Interviewer: The target is a DUF2442 domain-containing protein from Bacteria, and the binder is a nanobody.
Target sequence: MYLAIKDVKPLEDYTLLLKFENNEERIFDVKPYLEIGKFKELKDKNLFESVRVSFDSIEWANQLDLDPELLYEKSYNKSVKRNI
Starting nanobody: QVKLEESGGGLVQAGGSLRLSCAASGSTFSSLRMGWFRQAPGKEREFVADIGGYKGSTYYADSVKGRFTIYRDNYKNTVYLQMNSLKPEDTAVYYCNALDLYEAKEYWGQGTQVTVSS

Modelled complex:
């Protein structure tokens, strides 16, 4: 059982704000992926910022996607306030 | 640790077909993003195709669209590249690539030679 993504917003320092179908908001760090395979292309800020919801998860303009279960497991809860 | 073993390369005449296979061993993940790259003599390694583990979405380099098809068998932990209408410019060593997205790690096969004669 996994939670679908209903919204995504690119943030600073290669992080994403994810909103899950249960209304949880979590921060996902993309930096670990920037040195592997096609994910290296995300170092380009324009491409990184192209991220959008696709089906029940997220996708970038170069057709990279990530598993919603992975996104939930590897993200951390925004409710631990790190307000700007 | 994932190990990748390619097979199916060889010599073929232009217009012919080959199917490459890449078996992953030591894998505990059906969610690997699998792909194929190739490197011709004197050139840089270039992307050919990949397939996601999550939705199975496929993506192809423009030079192979309509001729090559990537697909996977998660029960055998194997990805395939069906190559049709082969051209001499498809001659290269073809490398299997796997991305383990849970560990953020990349793995490469040893490569298999494909030679297309005119």
């Amino acid at each position: 059982m996994y939670l679908a993504i209903k919204d995504v917003k690119p943030l600073e320092d290669y992080t994403l704000l994810l909103k899950f179908e249960n209304n949880e908001e979590r921060i996902f760090d993309v930096k670990p992926y920037l040195e592997i395979g096609k994910f290296k292309e995300l170092k380009d800020k324009n491409l990184f910022e192209s991220v959008r919801v696709s089906f029940d998860s997220i996708e970038w303009a170069n057709q990279l996607d990530l598993d919603p279960e992975l996104l939930y497991e590897k993200s951390y809860n925004k409710s631990v306030k790190r307000n700007i | 640790q994932v190990k990748l073993e390619e097979s199916g390369g060889g010599l073929v005449q232009a217009g012919g077909s080959l199917r490459l296979s890449c078996a992953a061993s030591g894998s505990t993940f059906s969610s690997l993003r699998m792909g194929w790259f190739r490197q011709a003599p004197g050139k840089e390694r270039e992307f050919v195709a990949d397939i996601g583990g999550y939705k199975g979405s496929t993506y192809y380099a423009d030079s192979v669209k309509g001729r090559f098809t990537i697909y996977r068998d998660n029960y055998k932990n194997t990805v395939y590249l069906q190559m049709n209408s082969l051209k001499p410019e498809d001659t290269a060593v073809y490398y299997c690539n796997a991305l383990d997205l849970y560990e953020a790690k990349e793995y490469w096969g040893q490569g298999t030679q494909v030679t297309v004669s005119s």
Every verdict on binding here comes from a predicted score for the interface, and the structures are modelled too, so nothing is measured. Residue numbers simply count along each chain as shown. The first design changes one residue in CDR2, K55L. How does it compare with the starting nanobody?

Designer: Predicted binding is essentially unchanged, so the starting nanobody stays the current lead. K55 lies against the target's F55 and forms salt bridges with E59 and D65. L55 gives up both salt bridges but keeps F55, touches D65 and adds a hydrogen bond from its own backbone to D65. Nearby, the binder's Y54 picks up D56 and S57, while Y59 lets go of Q63. My inference is that greasy contact roughly makes up for the lost charge pairing.

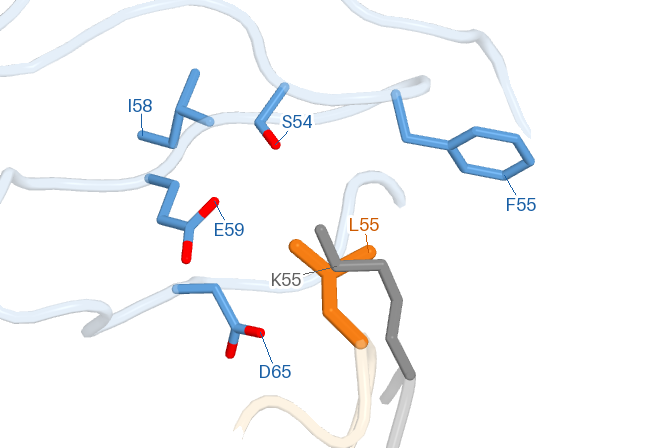
Close-up of K55L, with the old side chain in gray, the new one in orange and the target's S54, F55, I58, E59 and D65 in blue. Each close-up shows one of several predicted models, with close polar atoms joined by dashes; the text goes by what most predictions agree on, which may be fewer bonds.

Interviewer: The second design goes back to K55 and carries two mutations, R33Q in CDR1 and A104P in CDR3. What happens?

Designer: It is predicted to bind better than the starting nanobody, and it becomes the current lead, with Q33 and P104 carried forward. The contacts don't make the reason obvious. R33 rests on the target's L64 and pairs with D65, whereas Q33 only grazes K38, F39 and L64. P104 touches P32 and Y33, just as A104 does. Around them, Y54 gains D56, and K55 gains a hydrogen bond to S54 and contact with D65, while Y59 loses Q63. Proline is stiffer than alanine and might steady the loop, but that is a guess, and the two mutations aren't separated.

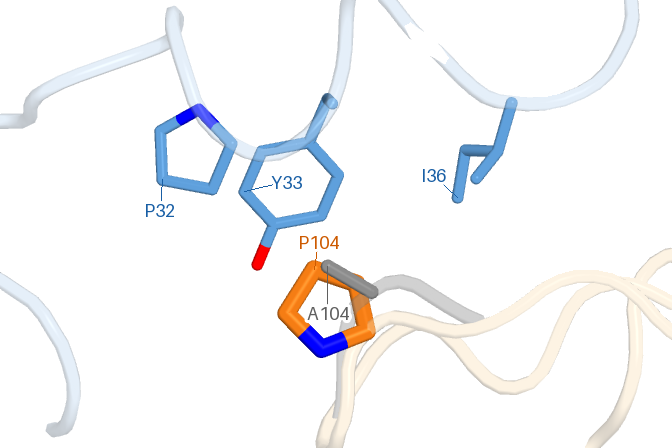
Close-up of A104P beside the target's P32, Y33 and I36.

Interviewer: Next come D50E in CDR2 and P104R in CDR3, together. How does this design fare against the current lead?

Designer: The modelled interaction gets much weaker, and the current lead stays. The listed contacts don't explain it. D50 only skims the target's K38, and E50 actually sits more firmly against it. R104 still covers P32 and Y33, as P104 does. So a contact can survive on paper while the prediction collapses, and we can't tell which of the two mutations is responsible.

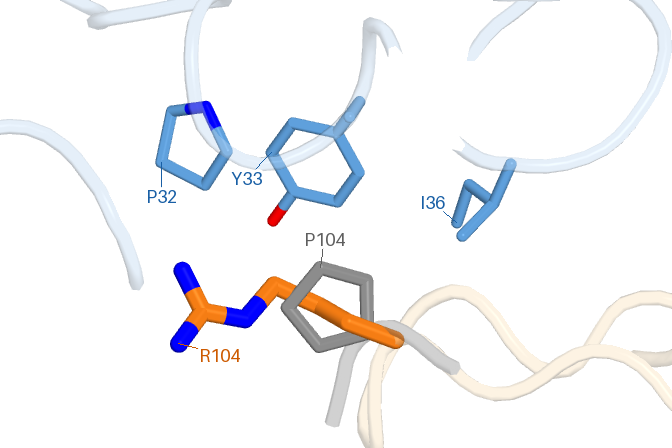
Close-up of P104R beside the target's P32, Y33 and I36.

Interviewer: The following design has four mutations: D50N, Y54R and K55Y in CDR2, plus P104Y in CDR3. Where does it land?

Designer: Predicted binding is weaker, so none of the four is kept. Y54 in the current lead has a hydrogen bond to D56 and spreads over D56, S57, L66, D67 and P68, but R54 holds on to D67 alone. K55 loses its hydrogen bond to S54, its salt bridge with E59 and its contact with D65. In exchange, Y55 reaches D56 and P68. N50 still just skims K38, and Y104 keeps P32 and Y33 while adding K74. Q33 also gains contact with F39 and a hydrogen bond to the backbone of D65, and F47 gains K38. The shrunken footprint at position 54 may well contribute, though four mutations at once leave that open.

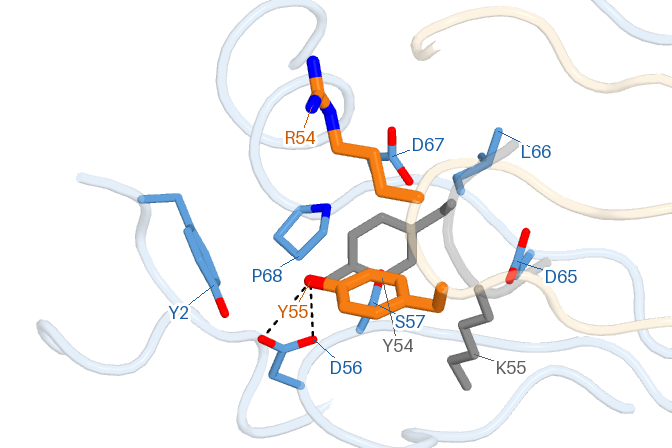
Close-up of Y54R and K55Y near the target's Y2, D56, S57, D65, L66, D67 and P68.

Interviewer: Now a single mutation in CDR3, L99Q. What does the prediction say?

Designer: It is predicted to weaken binding severely, and the current lead is unchanged. L99 nestles against the target's I36, G37 and F39. Q99 merely brushes those three and K38. Since nothing else changes, the loss belongs to this mutation. The likely reason is polarity: glutamine's amide is a poor match for a patch lined by isoleucine and phenylalanine.

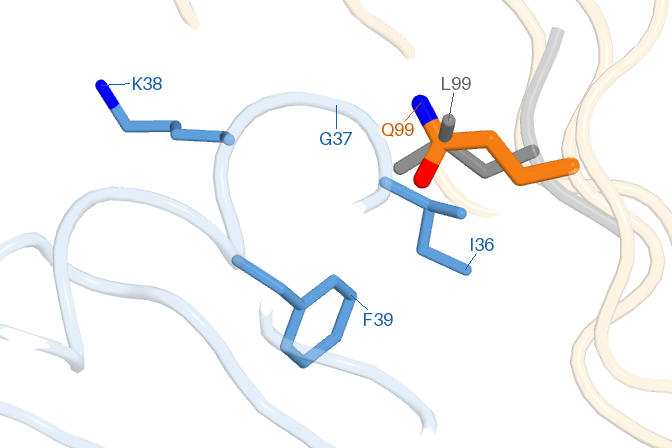
Close-up of L99Q beside the target's I36, G37, K38 and F39.

Interviewer: Back to CDR1, with Q33H alone. Does histidine change anything?

Designer: Yes, it is expected to enhance affinity, and H33 joins the current lead. The contacts at the site itself say little about why. Q33 grazes K38, F39 and L64, and H33 grazes only L64. Elsewhere, Y102 gains contact with the target's K74, and Y59 loses K38. The benefit is isolated to this mutation, but its cause stays unexplained.

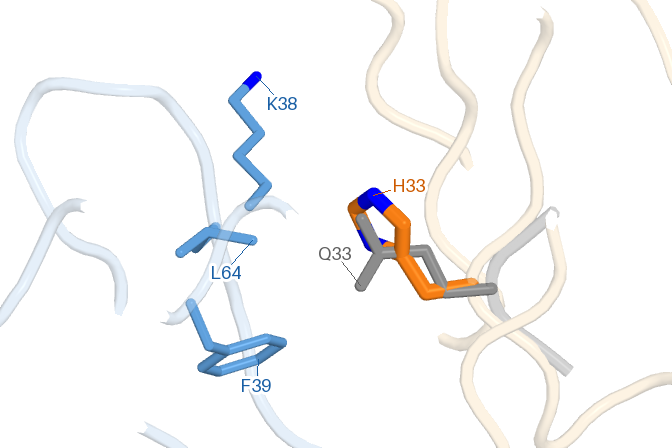
Close-up of Q33H beside the target's K38, F39 and L64.

Interviewer: The next design pairs two CDR3 mutations, L99G and P104F. What is the result?

Designer: Predicted binding is far weaker, so L99 and P104 both remain. G99 barely meets I36, where L99 covers I36, G37 and F39. F104 keeps P32 and Y33 and even adds K74. D50 trades its salt bridge with K38 for plain contact, Y59 regains K38, and E106 swaps its contact with I36 for a hydrogen bond to the backbone of G37. Glycine has no side chain to fill the patch, which probably hurts, but P104F could share the blame.

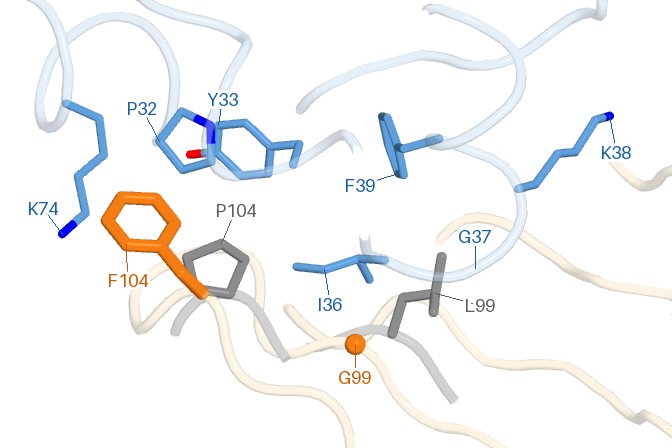
Close-up of L99G and P104F near the target's P32, Y33, I36, G37, K38, F39 and K74.

Interviewer: Then four together: Y59F in CDR2, and L99I, L101W and E106I in CDR3. How does that compare?

Designer: This one is predicted to bind much worse, and the current lead holds. Several contacts actually grow. F59 settles on K38, Q63 and L64, and W101 adds I36 and L70 to Y33 and F39 while keeping its backbone hydrogen bond to Y33. I106 stays on I36, as E106 does. Against that, I99 keeps I36 but drops G37 and F39, and D50 loses its salt bridge with K38. The branched shape of isoleucine may fit the patch less well than leucine, but with four mutations the cause can't be pinned down.

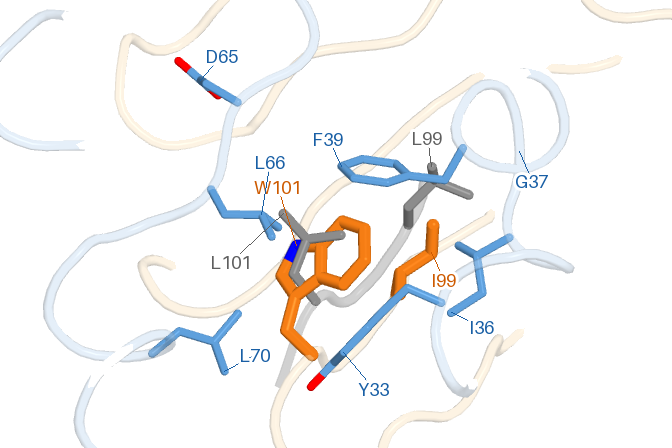
Close-up of L99I and L101W near the target's Y33, I36, G37, F39, D65, L66 and L70.

Interviewer: Two CDR2 mutations follow, Y54G and T58I. What is predicted for them?

Designer: The modelled interaction gets weaker, and neither mutation is kept. Y54 has its hydrogen bond to D56 and lies over D56, S57, D67 and P68, whereas G54 has no steady contact. T58 only grazes Q63, and I58 loses even that. K55 also loses its hydrogen bonds to S54 and D65, and D50 its salt bridge with K38, while E106 gains a hydrogen bond to the backbone of G37. Removing the large tyrosine side chain is the likelier problem, though the pair isn't split.

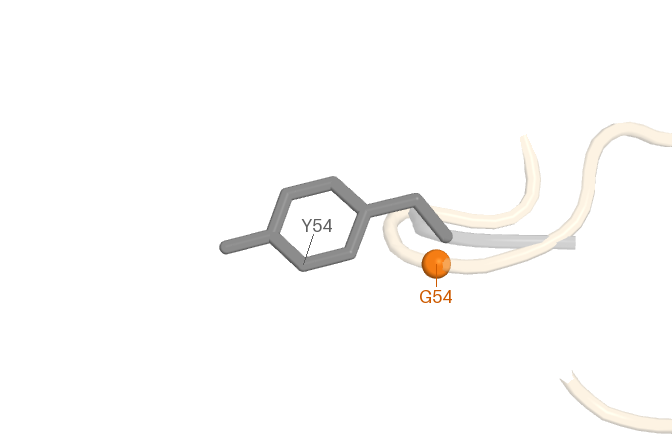
Close-up of Y54G with the old binder laid onto the new pose, where no target residue is close enough to be drawn.

Interviewer: Next, Y54F in CDR2 goes with Y102T in CDR3. Does this design do better or worse than the current lead?

Designer: Worse: the pair is predicted to weaken binding, and the lead keeps both tyrosines. F54 loses the hydrogen bond to D56 but still covers S57, D67 and P68, and it reaches Y2. T102 keeps only the backbone hydrogen bond to K74 and gives up side-chain contact with L70 and K74. K55 also lets go of D65. Either the missing hydroxyl at 54 or the smaller side chain at 102 could matter, and this design alone can't say which.

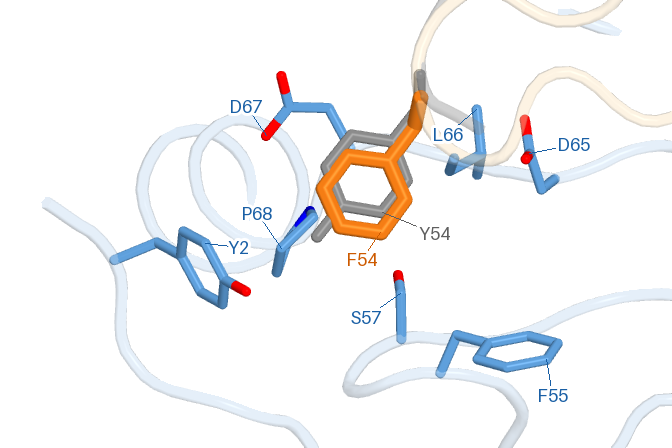
Close-up of Y54F near the target's Y2, F55, S57, D65, L66, D67 and P68.

Interviewer: K55L returns, now on the current lead and alongside G53S, its CDR2 neighbour. What happens this time?

Designer: Predicted binding is stronger, and S53 and L55 both enter the current lead. G53 has no steady contact, while S53 makes hydrogen bonds to D65 through both its side chain and its backbone. L55 gives up K55's salt bridge with E59 and hydrogen bond to S54, but it lies against F55, E59 and D65 and keeps the backbone hydrogen bond to D65. Y54 gains a backbone hydrogen bond to D65, and S57 gains one to E59 plus contact with Q63. Because K55L alone makes no difference on the starting nanobody, serine's small polar group beside an acidic residue is a plausible source of the gain. The background has changed since then, so that isn't proven.

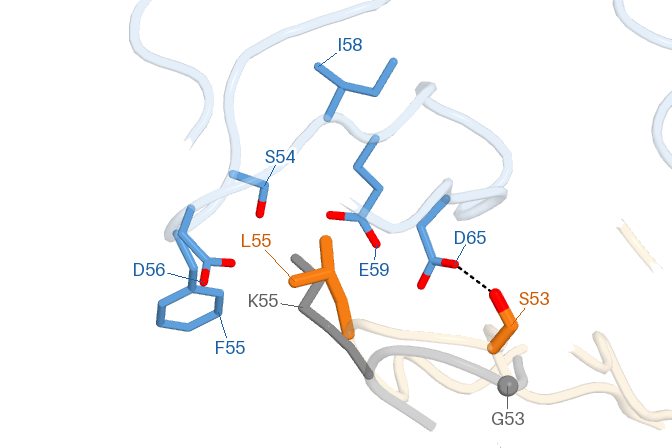
Close-up of G53S and K55L near the target's S54, F55, D56, I58, E59 and D65.

Interviewer: Y54F comes back too, this time with Y102E. How does the new lead take it?

Designer: With no real change in predicted binding, so the lead stays as it is. F54 again trades D56 for Y2, keeping S57, D67, P68 and the backbone hydrogen bond to D65. Y102 has a hydrogen bond to the backbone of L70 and touches L70 and K74. E102 keeps L70 and the backbone hydrogen bond to K74, but it sits near E73, which carries the same charge. The pair is neutral overall, which could mean two neutral mutations or two that cancel.

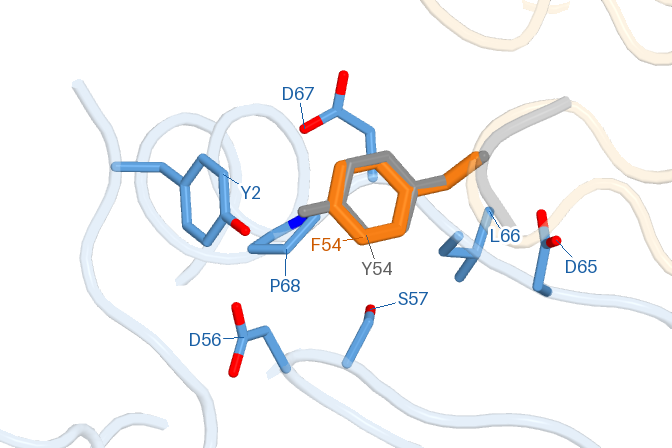
Close-up of Y54F near the target's Y2, D56, S57, D65, L66, D67 and P68.

Interviewer: So take Y54F by itself on the same lead. What does it do?

Designer: Nothing noticeable: predicted binding is level with the current lead, which keeps Y54. The contacts change just as they do in the pair, with the hydrogen bond to D56 gone and Y2 gained. It seems the aromatic ring matters more here than the hydroxyl.

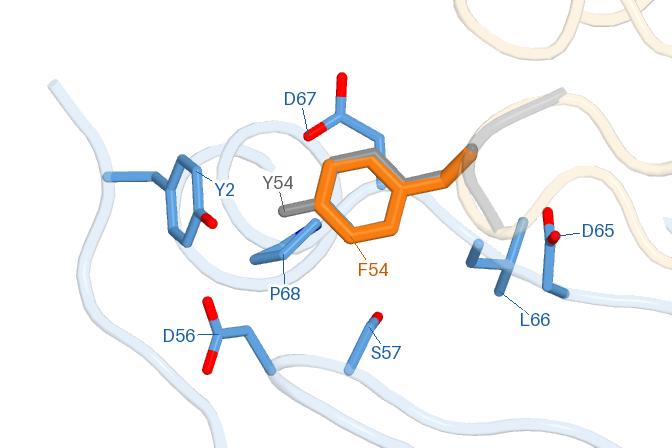
Close-up of Y54F alone near the target's Y2, D56, S57, D65, L66, D67 and P68.

Interviewer: And Y102E by itself?

Designer: That is also predicted to be neutral, and Y102 stays for now. E102 loses the hydrogen bond to the backbone of L70 and the contact with K74, and it lies near E73. It still touches L70 and keeps the backbone hydrogen bond to K74. That surviving bond doesn't depend on the side chain, which may be why the swap is tolerated.

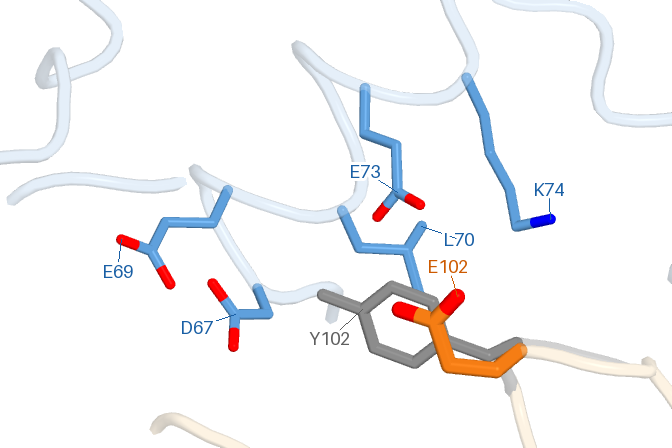
Close-up of Y102E near the target's D67, E69, L70, E73 and K74.

Interviewer: The next design includes Y102E among four mutations, with S31L in CDR1, S57T in CDR2 and K105G in CDR3. How does it fare?

Designer: It is expected to enhance affinity, and all four mutations go into the current lead. S31 has no steady contact, but L31 settles against D67. T57 keeps the hydrogen bond to E59 and the contact with Q63 that S57 has. E102 is left with its backbone hydrogen bond to K74, and G105 skims I36 much as K105 does. Y102E is neutral alone, so the gain probably lies with the other three or the combination. L31's larger side chain supplies the one new contact, which makes it a candidate but no more.

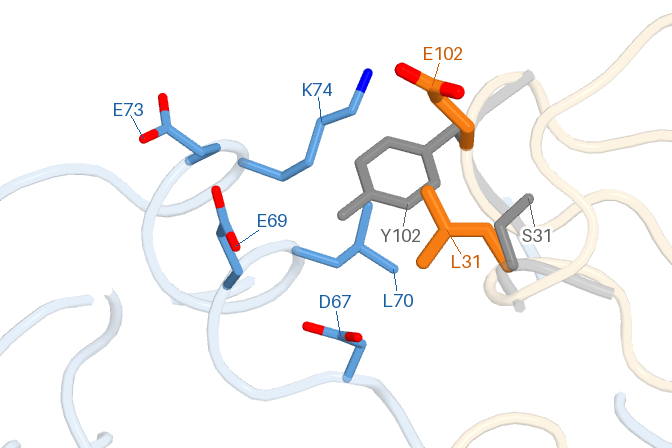
Close-up of S31L and Y102E near the target's D67, E69, L70, E73 and K74.

Interviewer: On that lead, position 55 changes again, with L55Y alone. What is the outcome?

Designer: Predicted binding holds steady, and L55 remains. Y55 still touches F55, E59 and D65, keeps the backbone hydrogen bond to D65, and adds contact with S54 and hydrogen bonds to the backbones of S54 and S57. E106 also gains I36. On the other side, D50 loses contact with K38, and T57 loses its hydrogen bond to E59. Gains and losses seem to offset one another.

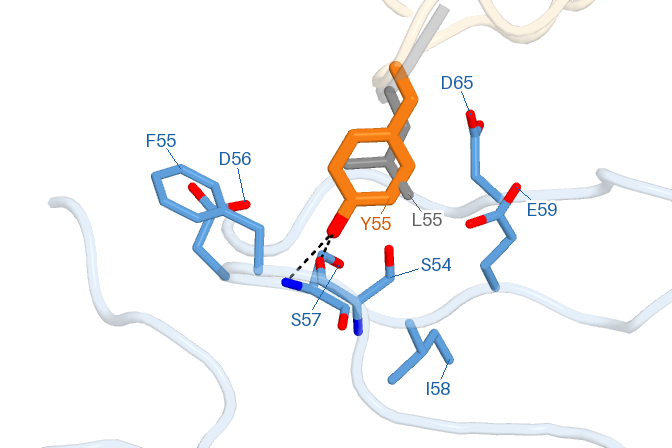
Close-up of L55Y near the target's S54, F55, D56, S57, I58, E59 and D65.

Interviewer: Four mutations come next: G52K, Y54K and L55V in CDR2, and E102W in CDR3. What does the model predict?

Designer: Much weaker binding, with the nanobody shifting its position on the target. The current lead stays. K52 pairs with D65, K54 pairs with D67 and E69, and W102 covers E69, L70 and E73. Yet V55 touches nothing steadily, K54 gives up tyrosine's contacts with D56, S57 and P68, L31 leaves D67, and D50 loses K38 altogether. E106 picks up I36 and the backbone of G37. New salt bridges evidently don't make up for the rest, though no single mutation can be blamed.

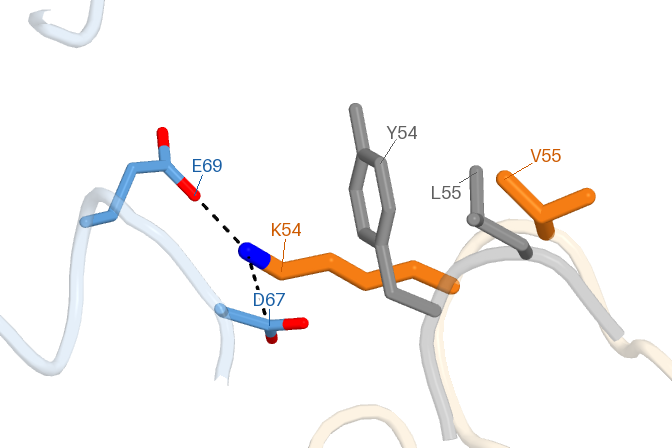
Close-up of Y54K and L55V near the target's D67 and E69, with the old binder laid onto the new pose.

Interviewer: Then S53W and Y54P, side by side in CDR2. How do they compare with the current lead?

Designer: They are predicted to bind far worse, so S53 and Y54 stay. W53 loses both hydrogen bonds to D65 and only skims D67. P54 keeps D67 but drops D56, S57, P68 and the backbone hydrogen bond to D65. L31 and D50 lose their partners, D67 and K38, while E106 gains I36 and the backbone of G37. Bulky tryptophan probably can't replace a small serine here, but the proline next to it may do as much harm.

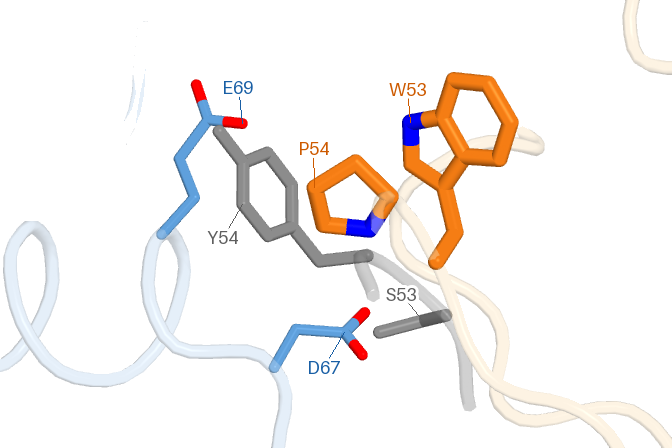
Close-up of S53W and Y54P near the target's D67 and E69, with the old binder laid onto the new pose.

Interviewer: Which design is the best overall, then?

Designer: The one that combines S31L, S57T, Y102E and K105G with the earlier gains. Relative to the starting nanobody, it carries S31L, R33H, G53S, K55L, S57T, Y102E, A104P and K105G, and its predicted binding is far stronger.
Final design: QVKLEESGGGLVQAGGSLRLSCAASGSTFSLLHMGWFRQAPGKEREFVADIGSYLGTTYYADSVKGRFTIYRDNYKNTVYLQMNSLKPEDTAVYYCNALDLEEPGEYWGQGTQVTVSS

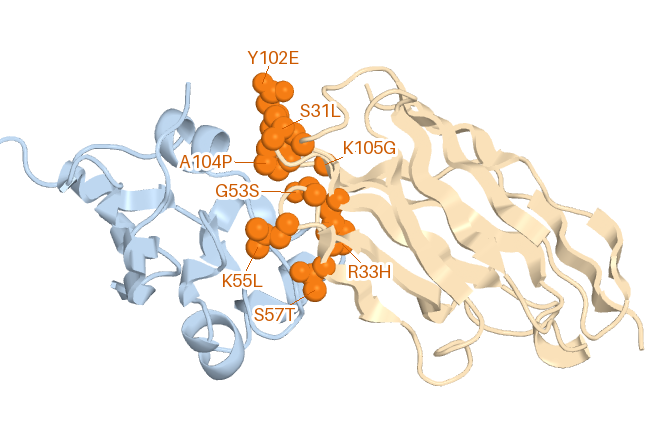
The whole final complex, with the target in pale blue, the binder in pale orange and the side chains that differ from the start as orange spheres.

Interviewer: What does this target want from a binder?

Designer: The predictions favor a greasy anchor in CDR3 first. L99 against I36, G37 and F39 is the clearest case: glutamine alone is very costly, and glycine and isoleucine appear only in designs that fall far behind. Beside it, L101 covers Y33, F39 and L66, though its one replacement, tryptophan, is never tested alone.

In CDR2, position 54 calls for an aromatic ring over S57, D67 and P68. Tyrosine and phenylalanine are level when compared directly, while arginine, glycine, lysine and proline all occur in weaker designs, always with other mutations. Position 53 seems to suit a small polar residue facing D65. Position 55 is forgiving, since lysine, leucine and tyrosine come out alike in direct comparisons. D50 is worth keeping for its salt bridge with K38, although its replacements are never isolated.

Histidine is favored over glutamine at 33, for reasons the contacts don't show. Proline at 104, against P32 and Y33, is the safe choice, because arginine, tyrosine and phenylalanine there all come in weaker designs. Position 102 accepts tyrosine or glutamate, while its backbone bonds to K74. What to avoid, above all, is a polar side chain on the I36 and F39 patch, and trusting new salt bridges to pay for lost contact around position 54.